# Minibinder swaps against an HTH asnC-type domain-containing protein

The target is an HTH asnC-type domain-containing protein from Acidipropionibacterium.

Target sequence: MARGEGLDSADRRLLAALAADGRAKLSALAQTTGMCVSTVQNRVRKLEEAGVIAGYRALVDPAAVGRPISAFVEIYAEPDDEDGVPEILEGIEEVTACWSVAGEATHLVKISVADAQALDHVLSRIRAAVRTRTRITMVLRTHFERSAAATTPDQ

Starting binder sequence: GPPVITIIYLDGLTAEDLTPRERAFVALIIRQAQRDGNDVTITISRYSEDEVRIEAEITDGGRVVQDFKVVLER

Here is the predicted structure of the unmutated complex.
């Protein structure tokens, strides 16, 4: 199935249900969509095989695992170094996301750490690895985060 | 000469107005500057009635090489 082009409303409802609850049982999904369980199972499998469902992961509260401090790091890499940044940062456990961005910064990175000492250590590793200017913005408060697939697109 | 550390308190604040966590982040910023022998300017101001803002620039010969925007929930 082609990405996005082959999705019908039942597929979109399945995706929304799974995005809201990755542990939803096939029987609950069948009831929600009006399909039999075997059809739901087949559709989910096809979405997984096509990569529309990229995977399943527990959503873990960083504070509960001792990493209550989040920060964004902007990286201003030189053109020759840009392509290597994500690979280097992927090796740093505290780095939880890395994007290439279309601004003055070349990359935006999210980190989660336990305290100031851990932040100091991670920032030293990032600067040593990328050898470029960085800007650190601490997250004061998270109001919400959600998956785009958890809601049906407005029409 | 030696790297310059400048701490500016605005809005009637003093060092005694910082929580231990906020002091730890100021110390972090200073350590980041010291590792490469860089200058640092830290500005502490009111963010809200109960919260302070810590902003910093670390410079190497006037060029900003790292900066920080920090507000910690109290």
């Amino acid at each position: 199935m082609a990405r996005g082009e082959g999705l019908d409303s039942a597929d979109r409802r399945l995706l929304a249900a799974l995005a809201a609850d990755g542990r939803a049982k096939l029987s609950a999904l069948a009831q929600t969509t009006g399909m039999c369980v075997s059809t739901v199972q087949n559709r989910v499998r096809k979405l997984e095989e096509a990569g529309v469902i990229a995977g399943y992961r527990a959503l873990v509260d960083p504070a509960a695992v001792g990493r209550p401090i989040s920060a964004f790091v902007e990286i201003y890499a030189e053109p020759d170094d840009e392509d290597g940044v994500p690979e280097i940062l992927e090796g740093i456990e505290e780095v939880t996301a890395c994007w290439s961005v279309a601004g003055e910064a070349t990359h935006l990175v999210k980190i989660s750490v336990a305290d100031a000492q851990a932040l100091d250590h991670v920032l030293s590793r990032i600067r040593a690895a990328v050898r470029t200017r960085t800007r650190i913005t601490m997250v004061l408060r998270t109001h919400f985060e959600r998956s785009a697939a958890a809601t049906t697109p407005d029409q | 000469g030696p790297p310059v550390i400048t701490i500016i308190y605005l809005d009637g604040l003093t060092a005694e107005d910082l929580t231990p966590r906020e002091r730890a982040f100021v110390a972090l910023i200073i350590r980041q500057a010291q590792r490469d022998g860089n200058d640092v300017t830290i500005t502490i101001s009111r963010y809200s009635e109960d919260e302070v803002r810590i902003e910093a620039e670390i410079t190497d010969g006037g060029r900003v090489v790292q900066d920080f925007k920090v507000v910690l929930e109290r």

Every structure and change in binding described here is a prediction, not a measurement.

## D67E

What happens when D67, on the binder's fourth strand, becomes glutamate?

The design is predicted to bind more tightly and becomes the current lead. Like aspartate, E67 forms salt bridges with target R133 and R135 and backbone hydrogen bonds with T134 and I136. Elsewhere, binder L72 gains contact with target M138, while binder F25 and E73 lose contacts. These shifts do not clearly explain the gain.

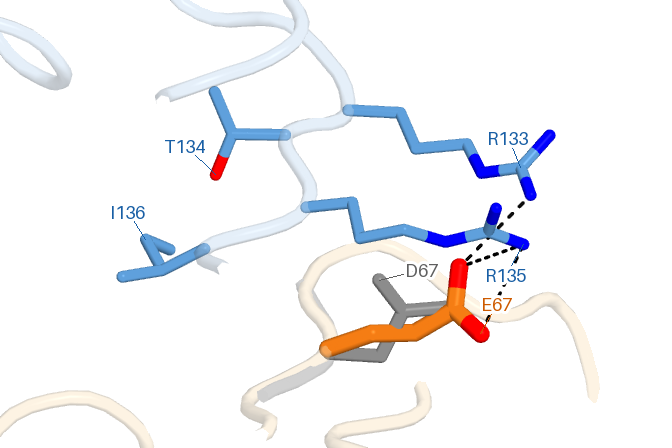
D67E, with the old side chain gray, the new one orange, and target R133, T134, R135 and I136 blue. Each close-up shows one of several predicted models, with close polar atoms joined by dashes; the text counts only contacts that most of the models share.

## L28A and Q66M

How does the current lead respond to L28A with Q66M?

It becomes far less likely to bind, by the model. L28, on the first helix, rests against target A116, L119 and D120, while binder Q66 hydrogen-bonds to target T134. The variant cannot be placed reliably. Alanine may leave a gap and methionine may forfeit the hydrogen bond, but their effects cannot be separated.

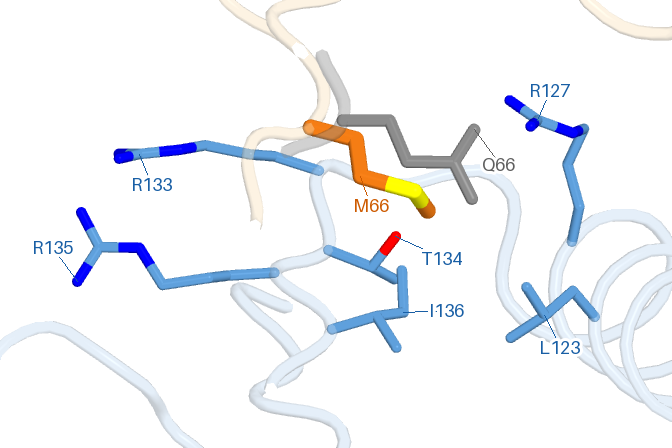
Q66M, overlaid on the earlier pose, near target R127, T134 and I136.

## L72P

What does proline do in place of binder L72?

It is predicted to destabilize the complex severely. Leucine lies against target M138, whereas the variant has no dependable docked position. Proline restricts the backbone and lacks an amide hydrogen, so it may distort the fourth strand.

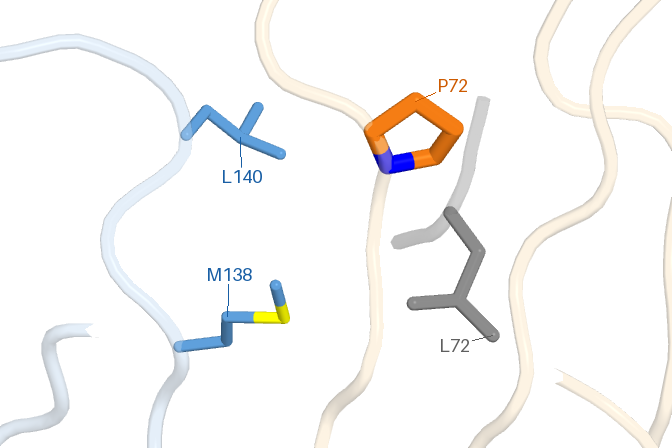
L72P, overlaid on the earlier pose, near target M138 and L140.

## Q32W

How does the helix swap Q32W fare?

The design is predicted to bind much more weakly. Q32 hydrogen-bonds to target S124, R127 and both the backbone and side chain of D120. With tryptophan the binder's placement is uncertain; the bulky ring probably cannot reproduce this polar network.

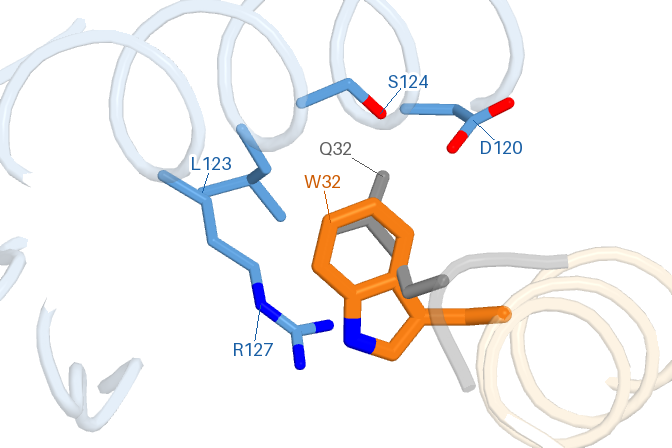
Q32W beside target D120, L123, S124 and R127.

## V64K

What follows when binder V64 becomes lysine?

The predicted effect is strongly negative. Either side chain only grazes target R133, and binder L72 loses contact with target M138. A positive charge near arginine could be unfavorable, though the contacts hardly explain so large a drop.

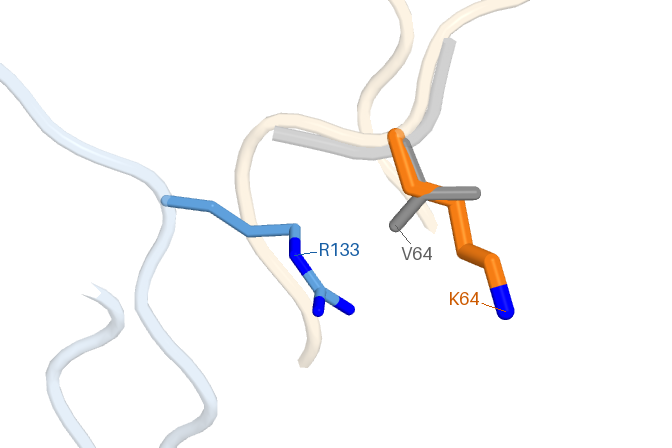
V64K beside target R133.

## F25L and Q66L

What if binder F25 and Q66 both become leucine?

The design greatly underperforms the current lead in silico. No reliable arrangement emerges. The swaps may reduce F25's packing against target I69 and A116 and remove Q66's hydrogen bond to target T134, and either could be responsible.

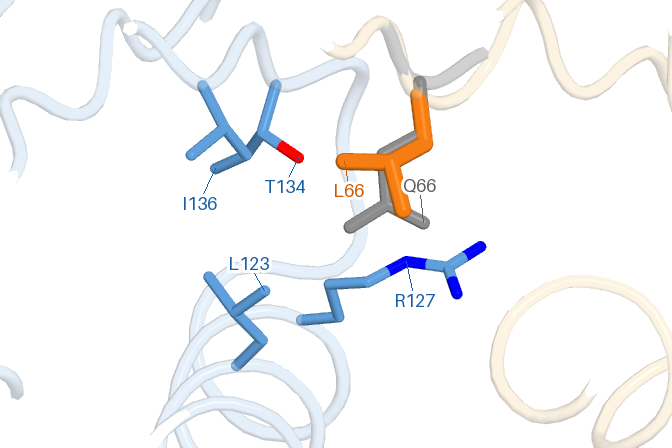
Q66L among target L123, R127, T134 and I136.

## Q32I and K69N

How do Q32I and K69N work together?

The pair is predicted to bind far more weakly. Binder N69 preserves lysine's backbone bonds to target I136 and M138 and its contact with T137. Binder I32, however, merely brushes target D120, L123 and R127. Losing glutamine's hydrogen bonds seems the likelier cause, although neither swap is tested alone.

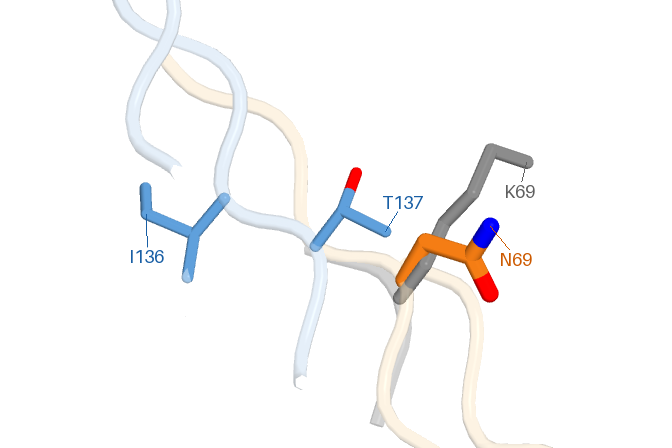
K69N beside target I136 and T137.

## Y47M

Does Y47M, on the binder's second strand, make a difference?

Predicted binding is about the same, and the swap is not kept. Methionine leans on target L140 just as tyrosine does, suggesting that this nonpolar contact does not require an aromatic ring.

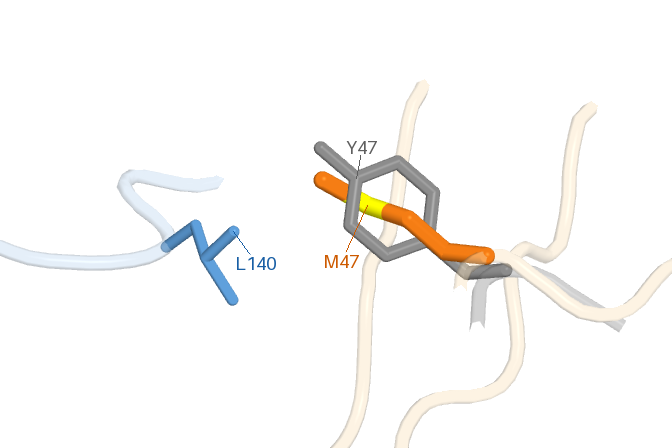
Y47M beside target L140.

## V64Q and E67M

What comes of combining V64Q and E67M on the fourth strand?

By the model, this design is much less likely to bind. Its position on the target is unresolved. Methionine cannot form E67's salt bridges with target R133 and R135, a plausible cost. Yet V64K shows that binder position 64 is sensitive too, so either swap may matter.

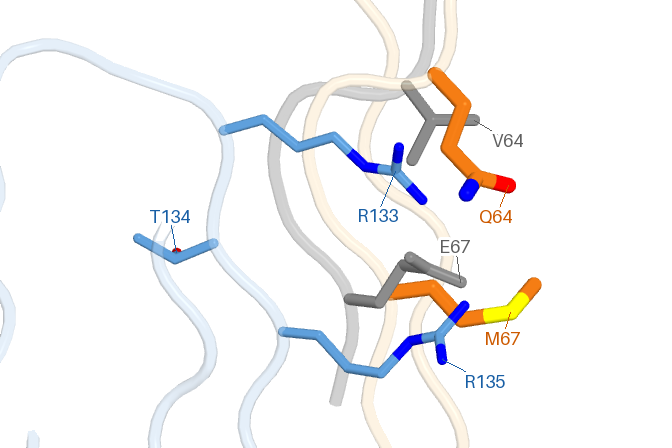
V64Q and E67M, overlaid on the earlier pose, near target R133, T134 and R135.

## L28Y and Q32L

How does the binder's helix take L28Y with Q32L?

The swaps are predicted to destabilize the complex greatly. With no trustworthy structure, the reasons are inferred: tyrosine may crowd leucine's spot against target A116, L119 and D120, while binder L32 lacks glutamine's hydrogen-bonding amide.

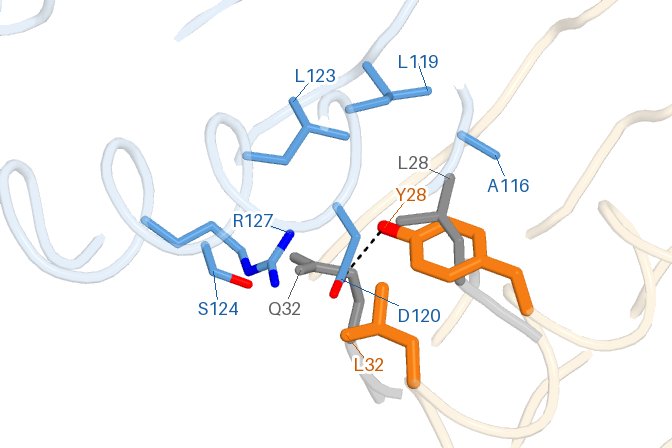
L28Y and Q32L near target A116, L119, D120 and S124.

## R46L

What is the effect of replacing binder R46 with leucine?

The predicted effect is neutral. Neither residue at this second-strand position touches the target consistently, which probably explains the indifference. The current lead still carries only D67E.

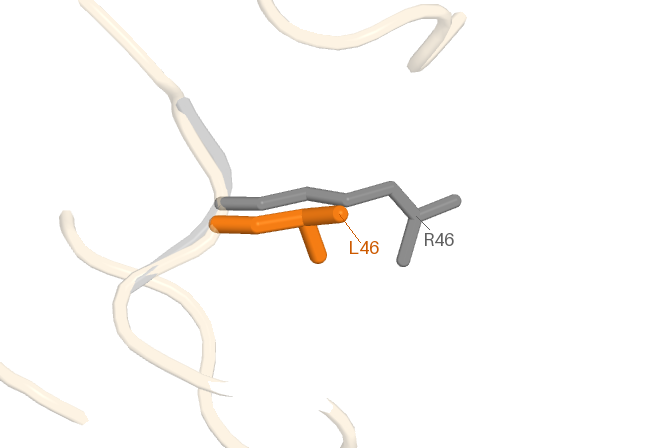
R46L, with no target residue near enough to draw.

## K69N and V70I

What happens when K69N is paired with V70I?

The design outperforms the current lead in silico, and both swaps carry forward. N69 retains the backbone bonds to target I136 and M138, binder I70 still meets target M138, and binder F25 regains contact with target L119.

Isoleucine's extra carbon may improve packing, and removing lysine may ease repulsion near target R135, but the credit cannot be divided. The result also points toward Q32I as the trouble in the earlier K69N pair.

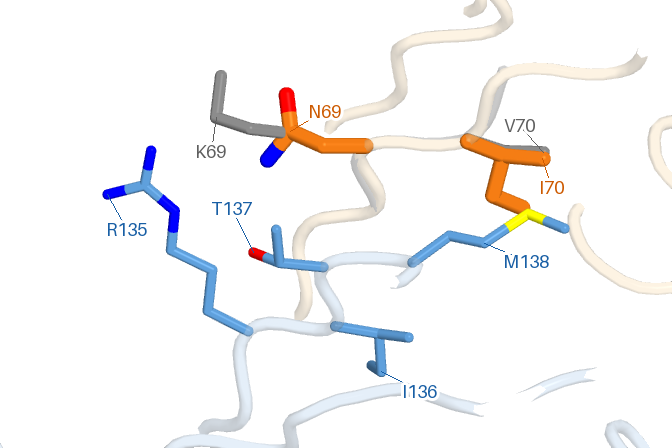
K69N and V70I alongside target R135, I136, T137 and M138.

## R31Y and E67H

Where do R31Y and E67H leave the design?

It is predicted to bind far more weakly. In the current lead, R31 forms a salt bridge with target D120, and binder E67 lies against target R135. The variant has no convincing placement, perhaps because both swaps remove charges that complement the target.

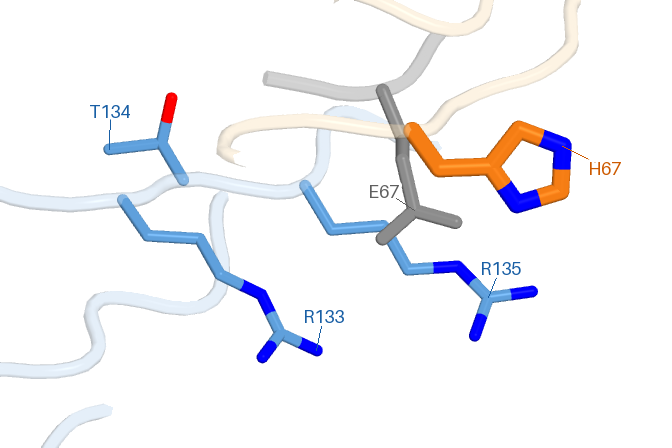
E67H, overlaid on the earlier pose, near target R133, T134 and R135.

## L28M and D36E

How does the helix pair L28M and D36E compare?

It is predicted to stabilize the complex, and this design becomes the current lead. M28 keeps leucine's contacts with target A116, L119 and D120, and binder E36 keeps the salt bridge to target R127. The backbone of binder V65 gains a hydrogen bond to that arginine, while binder Q66 loses its bond to target T134. The longer, flexible side chains may fit their partners more comfortably, though neither is tested separately.

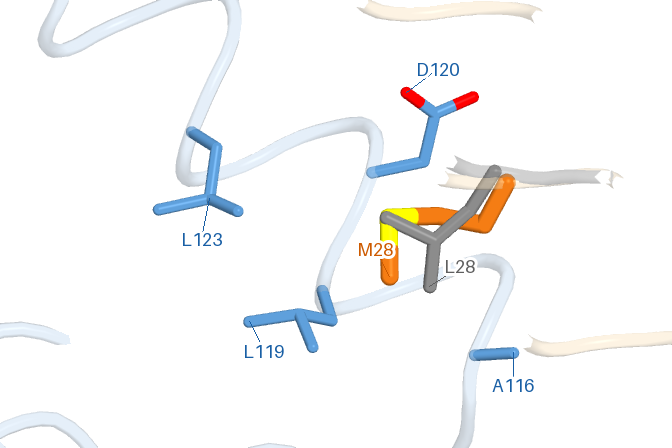
L28M among target A116, L119, D120 and L123.

## A24M and Q32Y

What do A24M and Q32Y bring to the same helix?

The predicted effect is sharply negative. M24, like alanine, only skims target A116. Binder Y32 settles against target L123 but gives up glutamine's hydrogen bonds to D120 and S124. Among other shifts, binder V65 loses its bond to target R127, while binder Q66 regains its bond to target T134. Given Q32W, losing glutamine is the likelier cause.

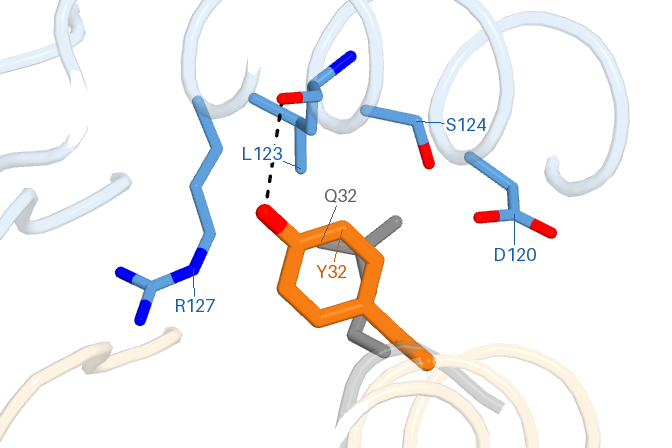
Q32Y beside target D120, L123, S124 and R127.

## Y47A and I70N

What results from the strand swaps Y47A and I70N?

The design underperforms in silico. A47 no longer reaches target L140, and binder N70 sets a polar amide against nonpolar target M138. Binder F25 and L72 also lose contact with target A116 and M138, respectively. Poorer hydrophobic packing from either swap could explain the decline.

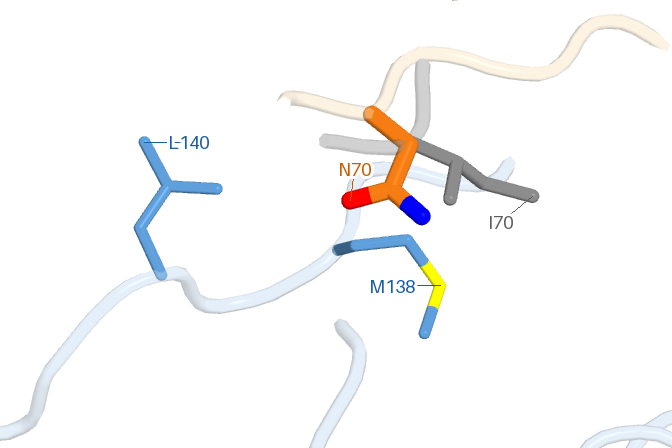
I70N beside target M138 and L140.

## L28M, D36E, E67 from D67E, K69N and V70I together

The best design overall carries L28M, D36E, D67E, K69N and V70I. It is predicted to bind far more tightly than the start, with a confidently modelled interface.

Its sequence: GPPVITIIYLDGLTAEDLTPRERAFVAMIIRQAQREGNDVTITISRYSEDEVRIEAEITDGGRVVQEFNIVLER

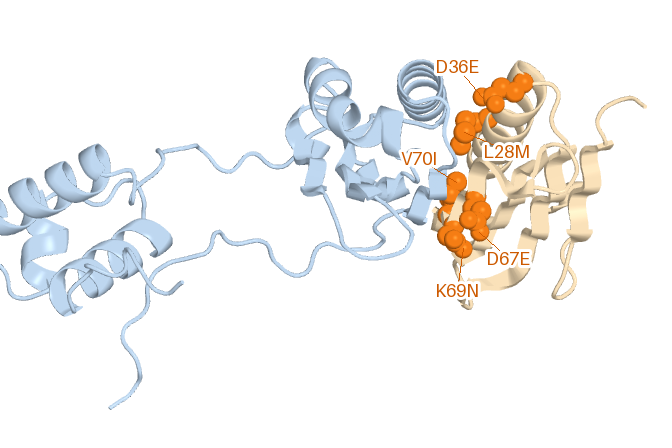
The whole final complex, with the target pale blue, the binder pale orange and the changed side chains as orange spheres.

The predictions favor a binder that pairs a strand with target T134, I136 and M138 and lays a helix along target A116 through R127. On the binder's helix, they favor nonpolar F25 and M28 against target A116 and L119, positive R31 and R35 facing target D120, and acidic E36 facing target R127. Binder Q32 appears to need its hydrogen-bonding amide, since every design with an aromatic or aliphatic replacement fares far worse.

On the binder's strands, they favor glutamate at 67 near target R133 and R135, neutral asparagine at 69 together with isoleucine at 70, and hydrophobic F68, V71 and L72 covering target L123, I136, M138 and L140. Tyrosine or methionine serves at binder position 47.

The predictions argue against proline at binder position 72 and lysine at 64. Less certainly, because these swaps come in pairs, they disfavor alanine or tyrosine at 28, nonpolar replacements for Q66, removing the charges at 31 and 67, shrinking 25 or 47, and making 70 polar.